# Reading a minibinder's interface with an EIIA component

A lone tyrosine sits in a loop of the binding site, sharing the surface with several histidines and a largely nonpolar stretch of helix. The site belongs to the ascorbate-specific PTS system EIIA component from Actinomycetes, here the target of an 89-residue minibinder. All structures and binding effects below are computed predictions, and none is an experimental finding.

Target sequence: MTLADSLPSEAVRTQAHATDWREAIRLAGDGLVAGGATTDVYTQEMIDTVERLGPYIVIAPGFALAHSRPSPAVLRTGLSWVSLAEPVEFGSEHNDPVSVVVGLAATDHDGHIGMMAELAGAIGDDALFARLKQAETPEQLLEELRAAGSAGQDAAATPPEGETP

Starting binder sequence: MSKDERKLAIFLGLLAPLHAWIGVRNYKEVQREVYRIADEAARAGLSRSEIVDRAAEYAERKMREQLPEEDQRDFARGVRLIREALDRR

Predicted complex (target, then binder):
Amino acid sequence: MTLADSLPSEAVRTQAHATDWREAIRLAGDGLVAGGATTDVYTQEMIDTVERLGPYIVIAPGFALAHSRPSPAVLRTGLSWVSLAEPVEFGSEHNDPVSVVVGLAATDHDGHIGMMAELAGAIGDDALFARLKQAETPEQLLEELRAAGSAGQDAAATPPEGETP
Amino acid sequence: MSKDERKLAIFLGLLAPLHAWIGVRNYKEVQREVYRIADEAARAGLSRSEIVDRAAEYAERKMREQLPEEDQRDFARGVRLIREALDRR
Repeated sequence: MTLADSLPSEAVRTQAHATDWREAIRLAGDGLVAGGATTDVYTQEMIDTVERLGPYIVIAPGFALAHSRPSPAVLRTGLSWVSLAEPVEFGSEHNDPVSVVVGLAATDHDGHIGMMAELAGAIGDDALFARLKQAETPEQLLEELRAAGSAGQDAAATPPEGETP
Repeated sequence: MSKDERKLAIFLGLLAPLHAWIGVRNYKEVQREVYRIADEAARAGLSRSEIVDRAAEYAERKMREQLPEEDQRDFARGVRLIREALDRR
């Protein structure tokens, strides 16, 4: 399962606006609902968890992984993606401000672990992450994700273009 | 932030969410200690690979204290997969 397989276009928001971290998580939750992964109860569970525990979900500079514990509100495994036009402070000591919020809902351990690993790869690639943030439409974002996944699968047979600077 | 610093931050940042998803109760403490371990190791001049090893070892030890072996294997697999995904890039 690739990131793009778990991320329908309805679950993607580009150049979105949020005034605070609660609104940012609500946008990610709205994406999970629109994509069929959760009910809106999960959105409130995610917000409640951050209120209770603090911004532990801000896991890398500029990036929050909105999620909660297993819940009956999760209907199927899926993602949402919110790129913010202006960064939002979540209160993280190390990783604020946040420019991207990804919602993650999973029904089992394998789906959760696999998606976390794929997300780590995508946000750990500075060039790819910059292109994802710059995407103006959900279609552009999904195209970038698909291209990155295909390049990883097909790279062994194709000579590199690195001869031209 | 350098590419190596970003990869380290992502790895450290994911350890507590991975703990919490699998069911470990003390993920706040794990997050705090993982950052503390990483800071101490960096000040001692250890490489980023060595810092990752120490943080992962701490988190795995906390997992062993609290969960059955099946859940421990899930956590170890998650750490390995995240590490491999970051190294591919």

Each design adds binder mutations to the running best, initially the starting binder, and is compared with it.

## The binder's tail and first helix

Q: Binder Arg89 lies against target Gly121 and Asp125 and hydrogen bonds to the Gly121 backbone. Is predicted binding up, down or flat after Arg89 to Ala?

A: Up, by a large margin, and this design becomes the running best. Ala89 fits against target Gly121, Gly124 and Asp125, while binder Gln31 picks up target Tyr56. A small side chain may suit this glycine-rich surface well enough to outweigh the lost hydrogen bond.

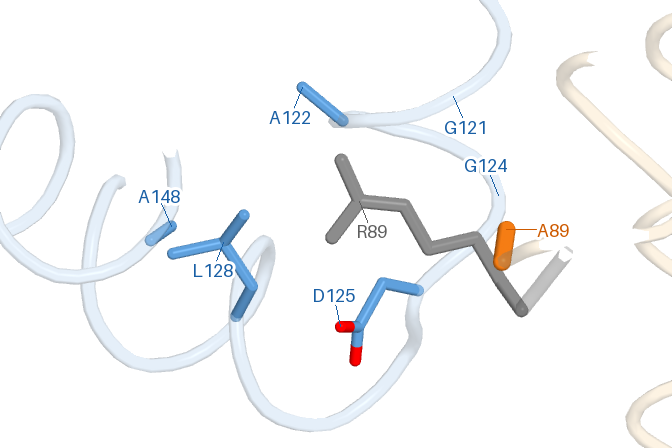
Arg89 to Ala, with the old side chain gray, the new one orange, and target residues including Gly121, Gly124 and Asp125 blue. Only one of the repeated predictions is pictured each time, with dashes for its possible hydrogen bonds; the text counts only contacts that most of the models share.

Q: Binder Arg6 forms a salt bridge with target Asp126, touches Phe129 and hydrogen bonds to the Ile123 backbone. Binder Ile22 grazes target His109. Does a design with Arg6 to Tyr and Ile22 to Phe gain or lose affinity?

A: It gains predicted affinity, and both mutations carry forward. Tyr6 keeps the backbone hydrogen bond and rests on target Pro61, Ile123 and Gly124, while Phe22 settles against His109. Either ring could supply the benefit by covering more surface.

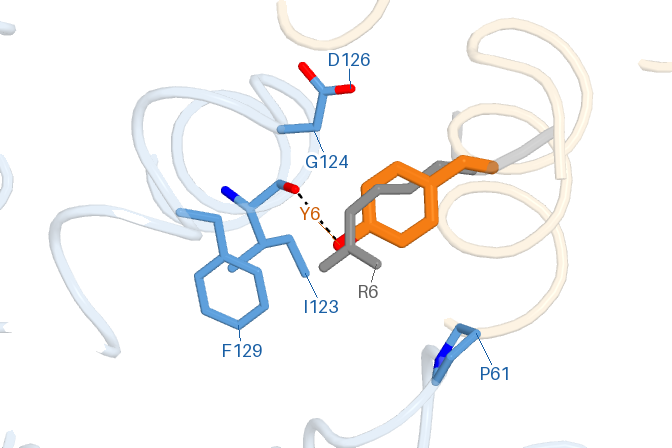
Arg6 to Tyr beside target Pro61, Ile123, Gly124, Asp126 and Phe129.

## The surface around target His109 and His112

Q: In helix 1, binder Ile10 touches target Ala120 and Ile123, and binder Trp21 spans target Arg69, Pro70, Ala106, Asp108, His109 and His112. What do Ile10 to Ser and Trp21 to Leu do to the interaction?

A: They greatly loosen the modelled interaction and are dropped. Ser10 scarcely reaches Ile123, Leu21 retains only the histidines, and binder Asp74 loses its hydrogen bond to target His109. Both mutations remove nonpolar surface, so either may be responsible.

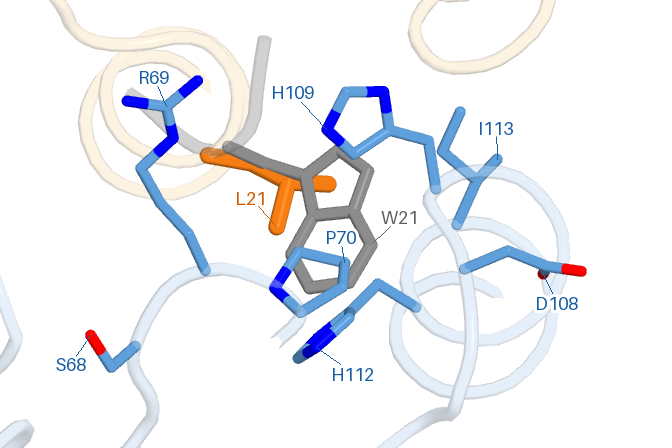
Trp21 to Leu among target Arg69, Pro70, Asp108, His109 and His112.

Q: Binder Trp21 covers that same broad patch, and Tyr27 in helix 2 leans on target Leu53 and Tyr56. Up, down or flat: predicted binding after Trp21 to Glu with Tyr27 to Phe?

A: Far down, so the running best stands. The binder shifts, with Glu21 touching target His109 and hydrogen bonding to His112, and Phe27 touching only Tyr56. Losing the large indole ring is a plausible cause, though this pairing cannot separate the mutations.

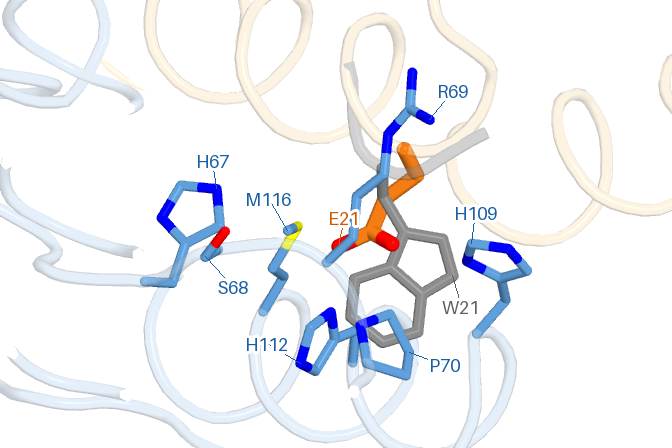
Trp21 to Glu near target Arg69, Pro70, His109 and His112.

Q: Trp21 to Glu now comes alone, replacing the ring that reaches from target Pro70 to His112. Does the binder gain or lose affinity?

A: It loses a great deal of predicted affinity, and the mutation is not kept. The binder adopts a different pose, where Glu21 meets target Ala106 and His109 and hydrogen bonds to His112. That bond apparently cannot replace the broad packing of tryptophan.

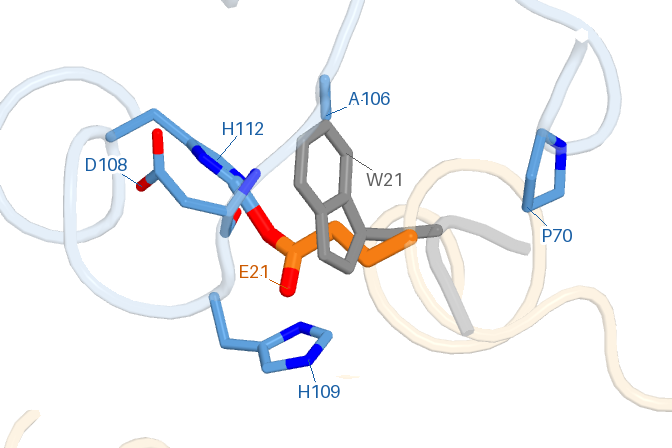
Trp21 to Glu near target Ala106, His109 and His112, with the old binder laid onto the new pose.

## The patch at target Leu53 and Tyr56

Q: Binder Tyr27 rests against target Leu53 and Tyr56. What does Tyr27 to Met do to the interaction?

A: It loosens the predicted interaction sharply and is discarded. Met27 keeps Tyr56, but both it and binder Lys28 lose Leu53. A flexible chain probably bridges this patch less well than a rigid ring.

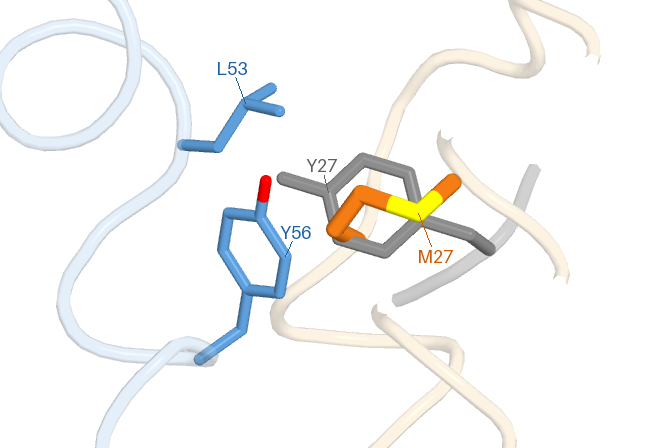
Tyr27 to Met beside target Leu53 and Tyr56.

Q: Binder Ala9, in helix 1, only brushes target Ile59, while binder Tyr27 contacts target Leu53 and Tyr56. Is predicted binding up, down or flat after Ala9 to Arg with Tyr27 to Phe?

A: Up, and both join the running best. Arg9 reaches target Pro61 and hydrogen bonds to Asn95 and the His94 backbone. Phe27 holds Leu53 and Tyr56 without a hydroxyl. The arginine's reach may explain the gain, but the phenylalanine could also contribute.

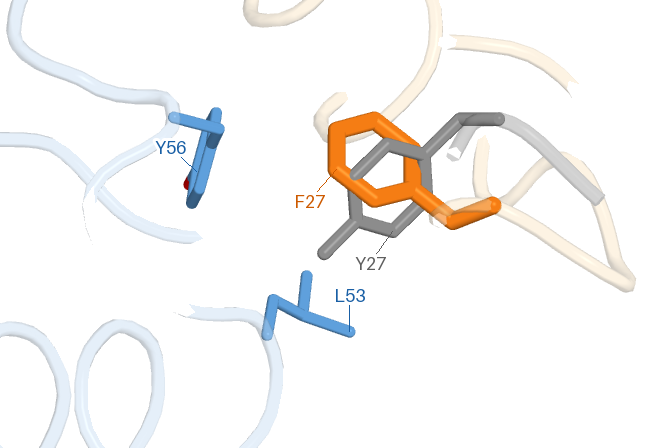
Tyr27 to Phe beside target Leu53 and Tyr56.

Q: Binder Phe27 sits on target Leu53 and Tyr56, and binder Leu86, in helix 4, on target Ala120. Does a design with Phe27 to Ile and Leu86 to Gly gain or lose affinity?

A: It loses predicted affinity, and neither mutation stays. Ile27 retains both partners, whereas Gly86 makes no lasting target contact. Glycine removes packing and can destabilize a helix, although the missing ring at position 27 may matter too.

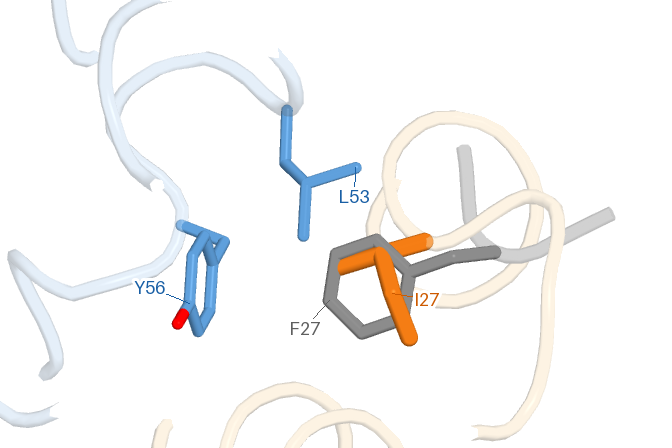
Phe27 to Ile beside target Leu53 and Tyr56.

## The target helix and neighboring loops

Q: Binder Ile82, in helix 4, lies against target Ala117. What does Ile82 to Asn do to the interaction?

A: It loosens the modelled interaction greatly, so Ile82 stays. The binder docks differently, with Asn82 against target Ile113. A polar amide is probably a poor match for this nonpolar helix face.

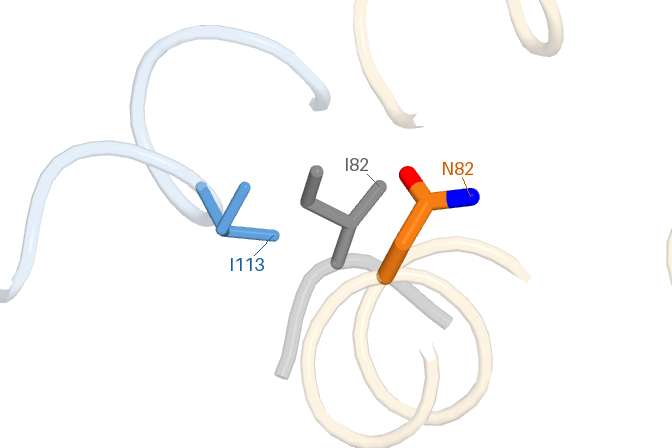
Ile82 to Asn near target Ile113, with the old binder laid onto the new pose.

Q: Binder Trp21 covers the target patch around Pro70 and His109, and its backbone hydrogen bonds to target Arg69. Binder Gln31, in helix 2, now just grazes target Tyr56. Up, down or flat: predicted binding after Trp21 to Arg with Gln31 to Phe?

A: Far down, and both are dropped. In an altered pose, Arg21 touches only target Thr107 and Asp108, and Phe31 hardly meets Tyr56. The result fits a need for tryptophan at position 21, though Phe31 may share the blame.

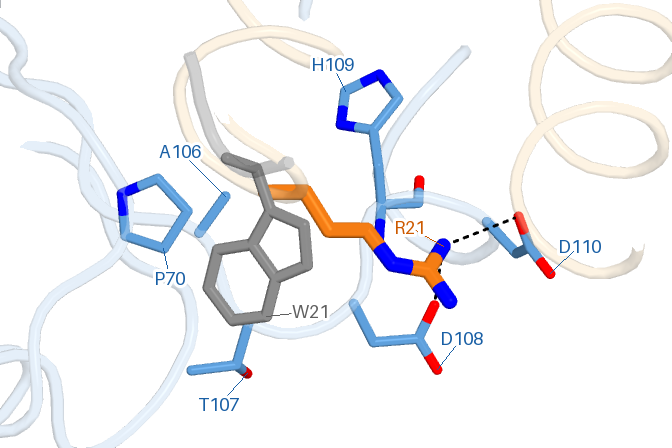
Trp21 to Arg near target Pro70, Thr107, Asp108 and His109, with the old binder laid onto the new pose.

Q: Binder Leu18, in helix 1, presses on target Met116, and binder Gln31 skims target Tyr56. Does a design with Leu18 to Val and Gln31 to Tyr gain or lose affinity?

A: It loses predicted affinity heavily, leaving the running best unchanged. Tyr31 does engage Tyr56, but Val18 makes only faint contact with target His112 and Met116. Valine's shorter reach is a likely cost, though the effect of Tyr31 alone is unknown.

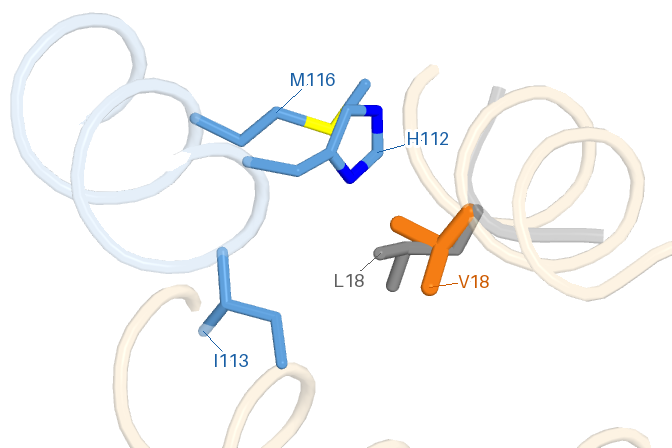
Leu18 to Val near target His112, Ile113 and Met116.

Q: Binder Ala16, in helix 1, tucks against target Tyr56. What does Ala16 to Asp do to the interaction?

A: It loosens the predicted interaction severely and is not kept. Asp16 still touches Tyr56 and adds a hydrogen bond to target His67, but binder Pro17 loses target Tyr56 and Ile59. Placing a charge in this snug spot probably costs more than the bond repays.

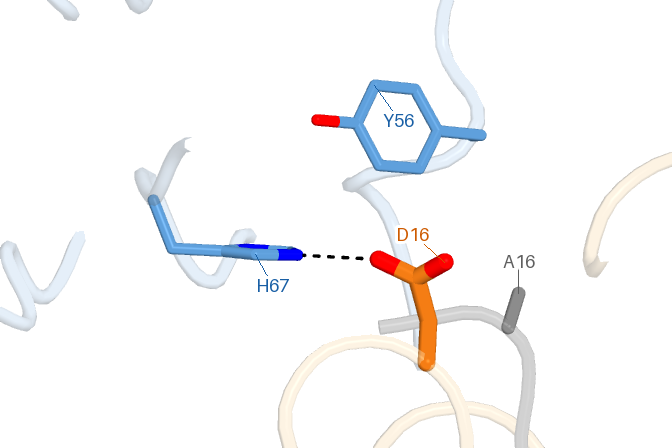
Ala16 to Asp beside target Tyr56 and His67.

## The nonpolar surface at target Ile59 and Ile123

Q: In helix 1, binder Ile10 contacts target Ala120 and Ile123, and binder Leu14 contacts target Ile59 and Ala120. Is predicted binding up, down or flat after Ile10 to Val with Leu14 to Ile?

A: About flat, and the running best stands. Val10 keeps only Ile123, while Ile14 holds Ile59 and Ala120 and adds target Met116. These conservative mutations may each be mild, or their effects may cancel.

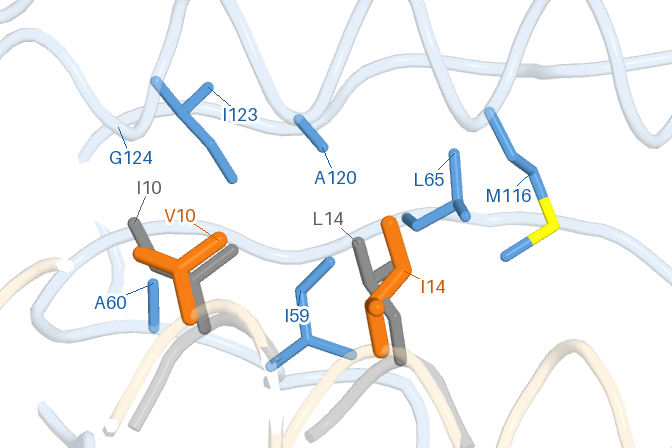
Ile10 to Val and Leu14 to Ile among target Ile59, Met116, Ala120 and Ile123.

Q: Binder Ile10 touches target Ala120 and Ile123, and binder Phe27 touches target Leu53 and Tyr56. Does a design with Ile10 to Leu and Phe27 to Tyr gain or lose affinity?

A: It loses predicted affinity and is set aside. Leu10 adds target Ile59, Ala60 and Phe63, and Tyr27 keeps both partners, yet binder Tyr6 loses its hydrogen bond to target Ile123. Leucine may displace its neighbors, or the restored hydroxyl may be unfavorable. The contacts do not settle which.

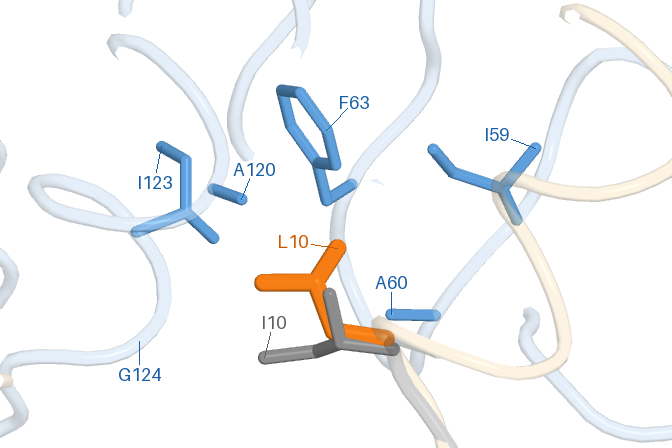
Ile10 to Leu among target Ile59, Ala60, Phe63, Ala120 and Ile123.

## The flanks at target Arg52 and Ala117

Q: Binder Lys28, in helix 2, touches target Leu53 and hydrogen bonds to the Arg52 backbone. Binder Ile82 rests on target Ala117. What do Lys28 to Asn and Ile82 to Leu do to the interaction?

A: They greatly loosen the modelled interaction, and neither is kept. Asn28 hydrogen bonds to the Leu53 backbone, and Leu82 meets target Met116 and Ala117. Binder Tyr6, Arg9 and Pro17 each lose some packing, suggesting that one or both mutations disturb how helix 1 sits.

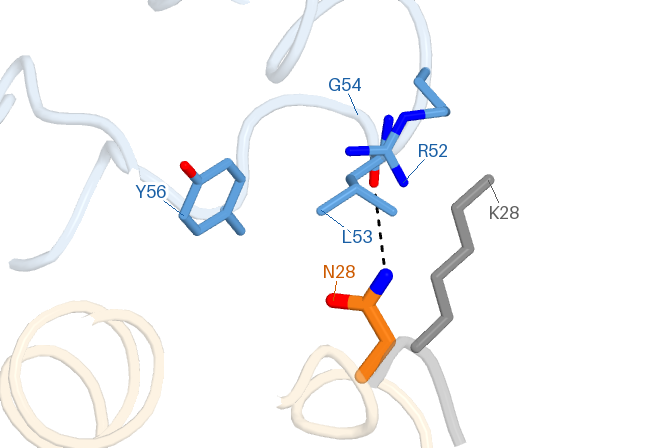
Lys28 to Asn near target Arg52, Leu53, Gly54 and Tyr56.

## The whole interface

The best design overall combines Arg6 to Tyr, Ala9 to Arg, Ile22 to Phe, Tyr27 to Phe and Arg89 to Ala. It is predicted to bind far better than the starting binder, and its interface is modelled with confidence.

Final binder sequence: MSKDEYKLRIFLGLLAPLHAWFGVRNFKEVQREVYRIADEAARAGLSRSEIVDRAAEYAERKMREQLPEEDQRDFARGVRLIREALDRA

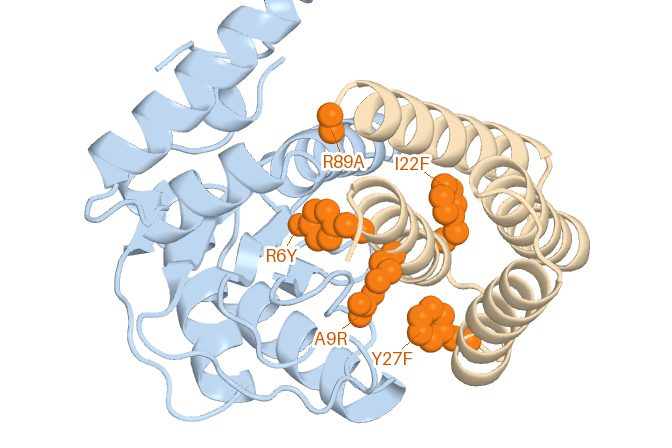
The final complex, with the target pale blue, the binder pale orange and side chains that differ from the start as orange spheres.

The predictions favor a binder whose first helix carries most of the interface. Tryptophan suits position 21, spanning the target from Pro70 to His112. Aliphatic side chains at binder positions 10, 14 and 18 cover target Ile59, Met116, Ala120 and Ile123, while binder Ala16 and Pro17 fit closely against target Tyr56. Binder Tyr6, Arg9 and Phe22 extend the contact, though each is supported only as part of a paired mutation.

Elsewhere on the binder, the predictions favor an aromatic ring at 27, probably phenylalanine, for target Leu53 and Tyr56, isoleucine at 82 for target Ala117, and a small residue at 89. Paired mutations also suggest keeping binder Leu18, Lys28 and Leu86. The clearest things to avoid are replacing Trp21 and placing aspartate at 16, methionine at 27 or asparagine at 82. In these models, a new hydrogen bond does not make up for disrupted packing at the center of the site.